Tuning a nanobody against a Staphylococcaceae acetyltransferase

The target is an acetyltransferase from Staphylococcaceae, possibly a single domain of it: MLPDSTIYVYYADNQIIGFAGLYEQYIAGIFITDNYRNKGRGRLILERLKTDYSVLNLHVYEKNEGATRFYTKHHFEIRSKEFEEATQEYEYLMEWSSN

The binder starts as this nanobody: QWQLVESGGGLVQAGGSLRLSCTASGFTISRFMMGWYRQTAGNEREWVAWIFPFGATVYADSVKGRFTISRDNAKNTVYLQMNSLKPEDTAVYYCAARPFNAISDSGDLYWGQGTPVTVSS

Structure prediction before any mutation:
């Protein structure tokens, strides 16, 4: 049985500024178009997701310090560190909960 | 060097169908978001569809219900099935790829060379 997935599409000024792809409460990825990342668009997307979910989780590659700082700033916590054989990279499992 | 090669474009009558293919070389698409854009002369590229590594899809409103994006990771290929084609679908269609990251921007996009599609009325 394939689990359900949800795609959020975000607009500003009648243009798409980003996407969030989720698998239930798992954030598979957030993509922000050029020129919008440093204007709080990532925060806006996360705040919208937090209104719809009580738990959110995701993986971030250990070497991606920018993404780790971004999610930590938005109250996600590192739960574990895992090795991914396909990429030969370490990943953090990060999680946020409403309570 | 990484490369995306589109094929399957051509001339088709309104109401017809085409299937575009995009094959990657130099990388494997299994961990990439794959997508399609299109461009008419004098305009910026317009987003058409994305498919995520886990298989979820998203479409521009102008193509919902008519276009279907799919992927075959074993063949390193992504497809765009275009049905019920209209003259306004006439454009050069570009394959796009980006690494799948927890958060990213468009600076990571890779582009194909494009395949022209003409829909005659």
């Amino acid at each position: 049985m394939l689990p359900d997935s949800t795609i959020y599409v975000y607009y500003a000024d009648n243009q798409i500024i980003g996407f969030a792809g989720l698998y239930e409460q798992y954030i598979a990825g957030i993509f922000i178009t050029d020129n919008y990342r440093n204007k709080g668009r990532g925060r806006l997307i996360l705040e919208r997701l937090k209104t719809d979910y009580s738990v959110l989780n995701l993986h971030v590659y250990e070497k991606n310090e920018g993404a780790t700082r971004f999610y930590t700033k938005h109250h996600f916590e590192i739960r574990s560190k895992e090795f991914e054989e396909a990429t030969q990279e370490y990943e953090y499992l990060m999680e946020w909960s409403s309570n | 060097q990484w490369q995306l090669v589109e094929s399957g474009g051509g001339l088709v009558q309104a109401g017809g169908s085409l299937r575009l293919s995009c094959t990657a070389s130099g990388f494997t698409i299994s961990r990439f978001m794959m997508g399609w854009y299109r461009q008419t002369a004098g305009n910026e590229r317009e987003w058409v569809a994305w498919i995520f590594p886990f298989g979820a899809t998203v479409y521009a409103d102008s193509v919902k219900g008519r276009f279907t994006i799919s992927r075959d990771n074993a063949k390193n290929t992504v497809y765009l099935q275009m049905n019920s084609l209209k003259p306004e679908d006439t454009a050069v269609y570009y394959c796009a790829a980006r690494p799948f990251n927890a958060i990213s921007d468009s600076g990571d996009l890779y582009w194909g060379q494009g395949t022209p599609v003409t829909v005659s009325s």

All structures and outcomes here come from comparing computed models, not from measurement. Numbering runs sequentially along each chain, and residues belong to the binder unless marked as the target's.

In the starting model, CDR2 and framework W47 cover a largely hydrophobic sheet surface that includes target I7, I16 and F19. CDR3 pairs its backbone with the target strand carrying I30 and I32, and CDR1 reaches target E84. This design is the first running best.

Step 1. Should I expect I103L/D105K/G107N, in CDR3, to boost binding? Result: No, expect a decline. In the running best, I103 nestles among target I30, I32, A67, F70 and Y71, while D105 and G107 only graze the target. The variant cannot be placed reliably, and no single mutation can be blamed.

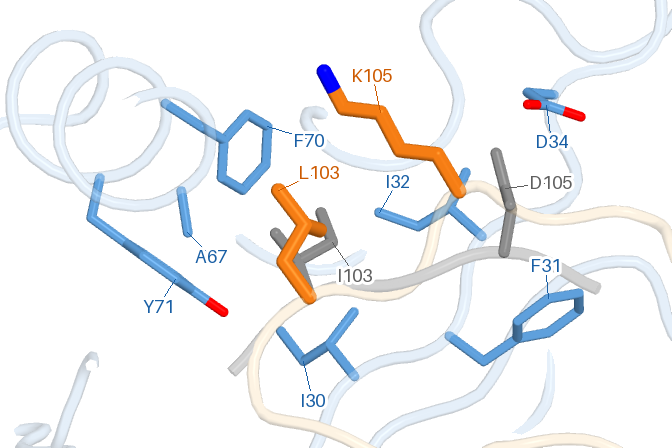
I103L and D105K near target I30, I32, D34 and F70, with old side chains gray, new ones orange and target residues blue. Here and below, any dashes link polar atoms that lie close in one sampled model; a bond that most other predictions lack is treated as absent in the text.

Step 2. Up, down, or flat: predicted binding after V58I/D105I/G107H? Result: Down. V58 in CDR2 rests on target F19. In CDR3, D105 brushes target F31, I32 and R37, and G107 brushes target D34. Added bulk or the lost charge may matter, but the new pose is too uncertain to say.

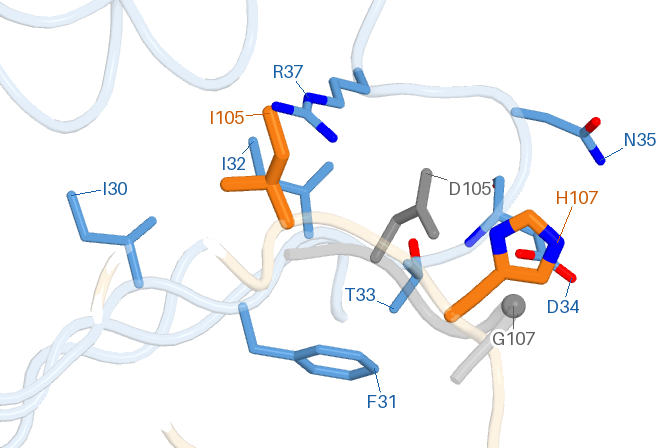
D105I and G107H, laid onto the earlier pose, near target F31, D34 and R37.

Step 3. What does A102V, in CDR3, do to the modelled strength of the complex? Result: Weakens it. A102 hydrogen-bonds to target I30, backbone to backbone. A branched side chain might crowd that pairing, though there is no dependable model of valine's contacts.

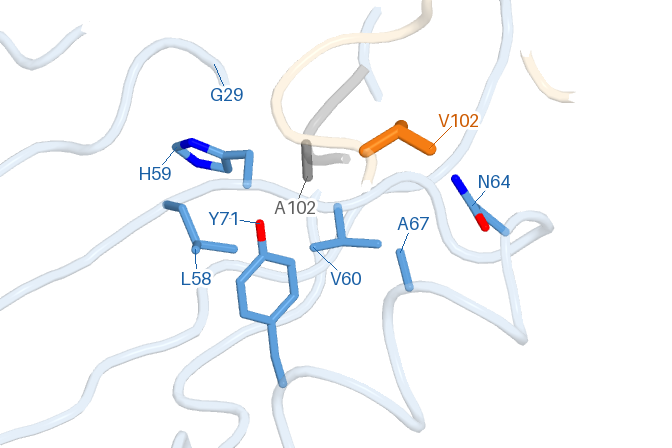
A102V near target G29, H59, V60 and Y71.

Step 4. Is the R31F version predicted to bind better than the running best? Result: No, it is predicted to be poorer. R31 in CDR1 forms a salt bridge with target E84, which phenylalanine cannot do. That loss is a plausible cause, although the variant's placement is unresolved.

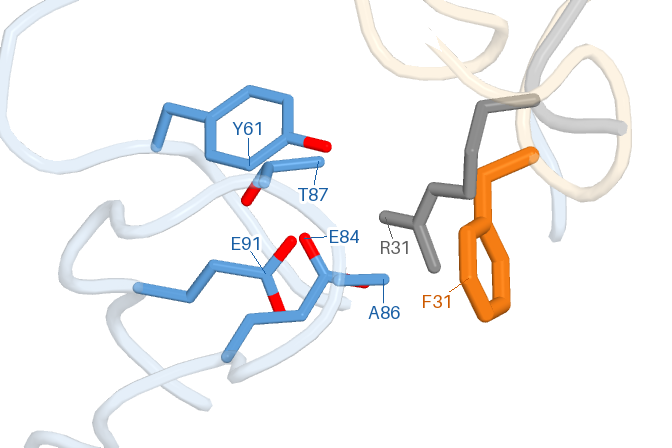
R31F near target Y61, E84 and E91.

Step 5. Can S106R, in CDR3, be regarded as beneficial for predicted engagement of the target? Result: No, it is detrimental. S106 hydrogen-bonds to the backbone of target I32 and D34. Arginine might seem a natural partner for that aspartate, but no trustworthy pose emerges, so the contacts leave the decline unexplained.

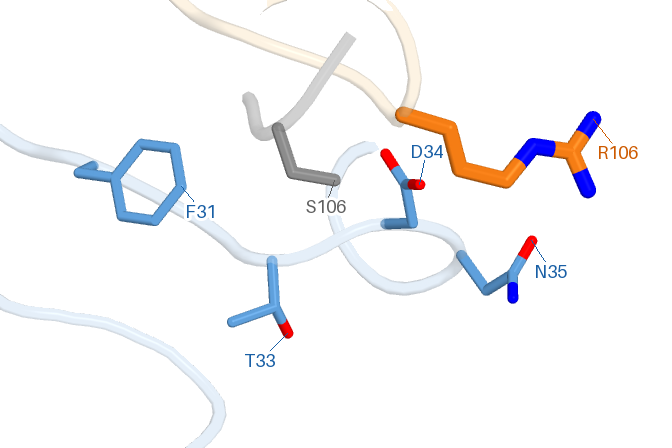
S106R, laid onto the earlier pose, near target F31, T33 and D34.

Step 6. Should I expect I103V to boost binding? Result: No, a decline is likely. Valine is one carbon shorter than isoleucine and may underfill the hydrophobic pocket between target I30 and F70. Leucine also features in a decline in step 1, hinting that shape matters, but neither variant has a reliable pose.

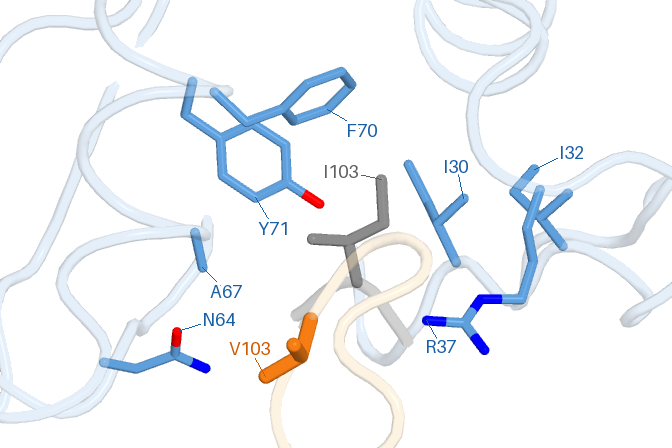
I103V near target I30, I32, A67, F70 and Y71.

Step 7. Up, down, or flat: computed binding after A56S/F100L/A102P? Result: Flat, so the mutations are not kept. In the running best, A56 in CDR2 touches target I7, F100 in CDR3 lies on target A28 and G29, and A102 pairs with target I30. The new contacts are uncertain, and the mutations could be individually neutral or could offset one another.

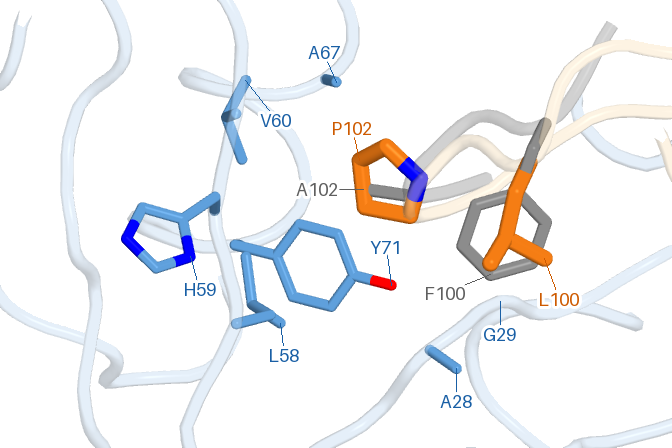
A102P and F100L near target A28, G29, H59 and Y71.

Step 8. What does R31H/S104T/S106L do to the predicted strength of the complex? Result: Weakens it. The mutations remove the arginine that pairs with target E84 and enlarge the serines running along target I30 and I32. Losing R31 would fit step 4, but the effects cannot be separated and the pose is unsettled.

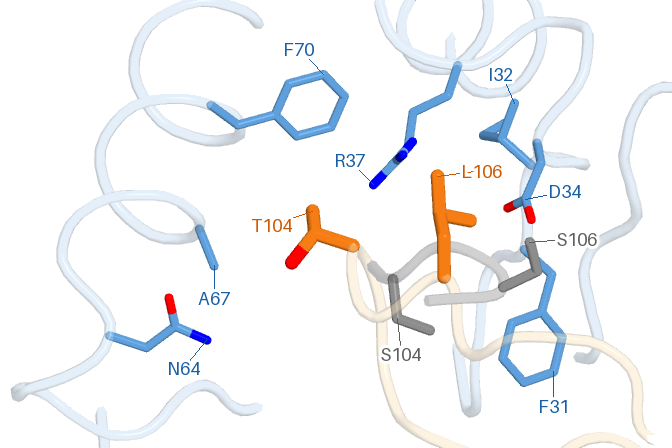
S104T and S106L near target F31, I32, D34 and R37.

Step 9. Is the S106Y version expected to bind better than the running best? Result: No, they are on par, and serine stays. S106 pairs with target I32 through its backbone, which tyrosine could also do, though its placement is unclear. Bulk alone therefore seems a poor explanation for step 5.

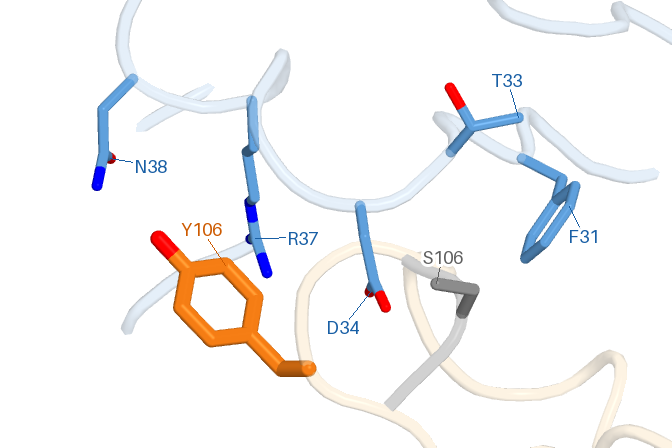
S106Y, laid onto the earlier pose, near target F31, T33, D34 and R37.

Step 10. Can F100R be regarded as beneficial for modelled engagement? Result: Yes, and it enters the running best. Where phenylalanine lies on target A28 and G29, arginine leans on target H59, hydrogen-bonds to target Y26 and forms a salt bridge with target E91. Reaching this more polar patch may seat the binder better: R31 also gains target E91, while F52 and F54 gain target A20 and L22 respectively.

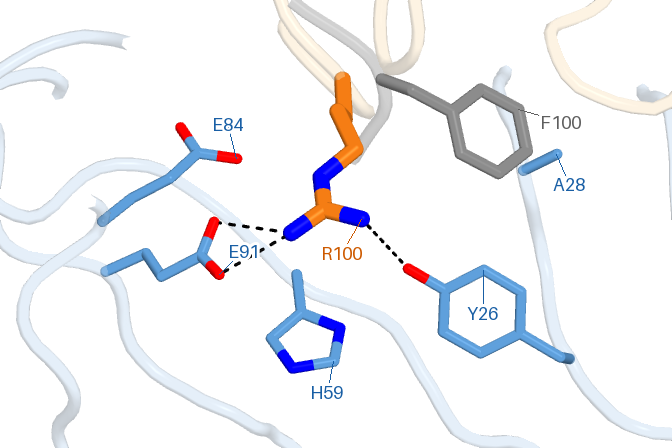
F100R, with the old binder laid onto the new pose, near target Y26, H59 and E91.

Step 11. Should I expect R98A/S104A/G107S, in CDR3, to boost binding? Result: Yes, a boost is likely, and all three carry forward. In the design from step 10, R98 lies against target F31 and S104 no longer holds a steady contact. Afterwards A104 meets that ring and A98 does not, so a small nonpolar group may suit it, though no mutation is tested alone. Position 107 has no stable contact either way, while W47 loses target F19 and P99 loses target Y61.

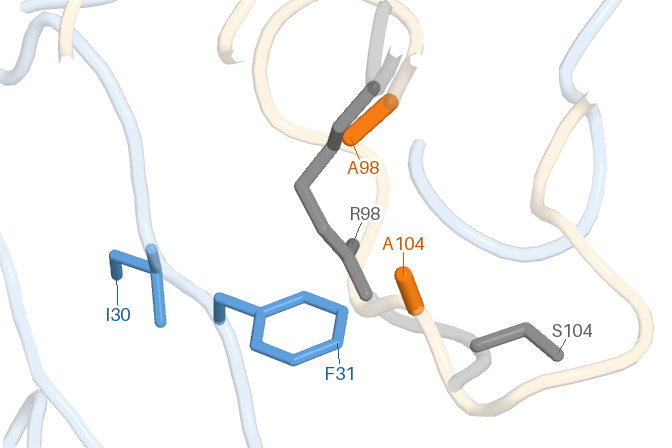
S104A and R98A near target I30 and F31.

Step 12. Up, down, or flat: predicted binding after S106E? Result: Flat, so the running best stands. Serine now only skims target D34, whereas glutamate lies along target F31, T33 and D34 and hydrogen-bonds to that aspartate's backbone. However, A104 loses target F31 and F32 loses target T87, which may cancel the gain.

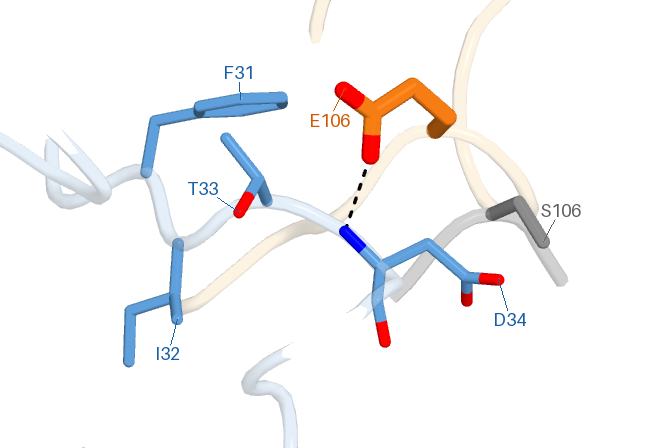
S106E near target F31, T33 and D34.

Step 13. What does D108N, in CDR3, do to the computed strength of the complex? Result: Strengthens it, and the mutation is kept. Neither residue touches the target consistently, so direct contacts do not explain this. Removing the charge may let the loop settle differently: I103 gains target G42 and W47 regains target F19, although F32 loses target T87.

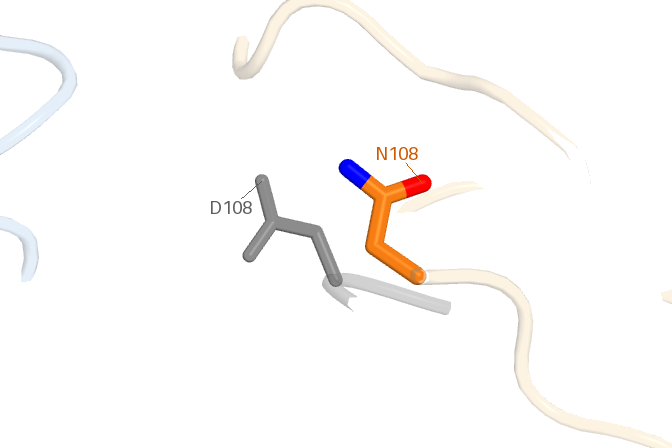
D108N, with no target residue close enough to draw.

Step 14. Is the P99D version predicted to bind better than the running best? Result: No, it is predicted to be poorer. P99 in CDR3 has no lasting target contact. Aspartate reaches target Y61, but P53 loses target A28 and I103 loses target G42. Proline's rigid backbone may help hold the loop in a useful shape.

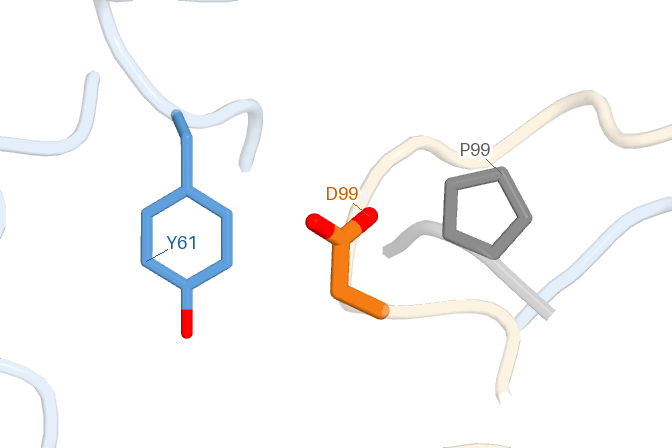
P99D near target Y61.

Step 15. Can R100P/N101G/S106E, in CDR3, be regarded as beneficial for predicted engagement? Result: Yes, and the set joins the running best. P100 keeps arginine's packing against target H59 and Y61 but gives up its hydrogen bonds and its salt bridges to target E84 and E91. G101 drops asparagine's contacts with target I27 and L58, keeps the bond to target Y71, and pairs backbone to backbone with target H59. Serine at 106 bonds only to target D34; glutamate adds target F31 and T33, despite nearing a like charge. Elsewhere, M33 gains target I30, while W47 loses target F19 and I103 loses target I32. A closer backbone fit may outweigh the losses, but the credit belongs to the set.

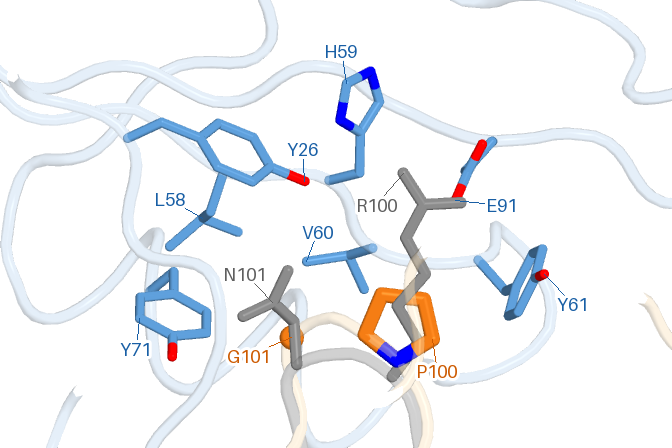
N101G and R100P near target H59, Y61, Y71 and E91.

Step 16. Should I expect G101S to boost binding? Result: No, expect a decline, so glycine stays. Serine restores asparagine-like contacts with target I27, L58 and H59 in place of glycine's backbone pairing. M33 also loses target I30, and A104 loses target F31. Even a small side chain here seems to disturb the loop's fit.

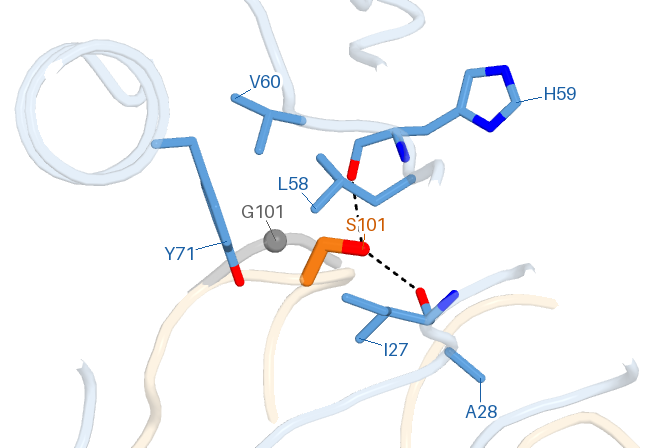
G101S near target I27, L58, H59 and Y71.

The overall best is the design from step 15, which carries R98A/R100P/N101G/S104A/S106E/G107S/D108N. Its interface is modelled with confidence, and it is predicted to bind far better than the start.

Its sequence is: QWQLVESGGGLVQAGGSLRLSCTASGFTISRFMMGWYRQTAGNEREWVAWIFPFGATVYADSVKGRFTISRDNAKNTVYLQMNSLKPEDTAVYYCAAAPPGAIADESNLYWGQGTPVTVSS

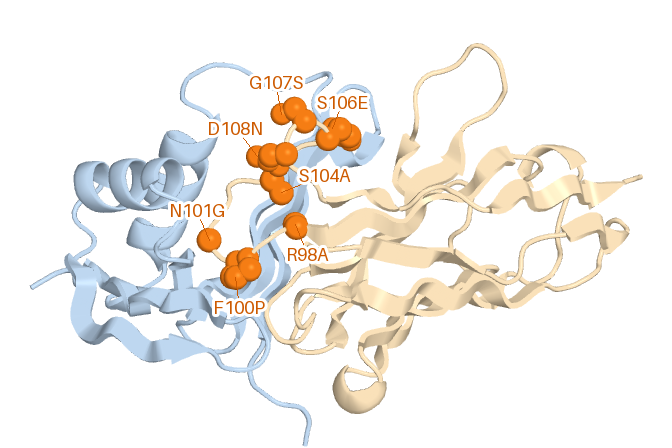
The whole final complex, with the target pale blue, the binder pale orange and side chains that differ from the start as orange spheres.

What does this target want from a binder? The predictions favor a CDR3 that pairs its backbone with the target's strands, with glycine at 101 against target H59 and a small residue at 104 along target I30 and I32. They favor isoleucine at 103 beside target F70, a residue at 100 that lies against target H59, and arginine at 31 for target E84 and E91. Proline at 99 and neutral asparagine at 108 appear to help indirectly, while E106 features in a gain only alongside other mutations. M33, W47, W50, F52, F54 and V58 supply hydrophobic cover for the sheet around target F19, though none is tested alone.

In the backgrounds tried, the predictions argue against losing the arginine at 31, and against aspartate at 99, serine at 101, valine at 102 or 103, and arginine at 106.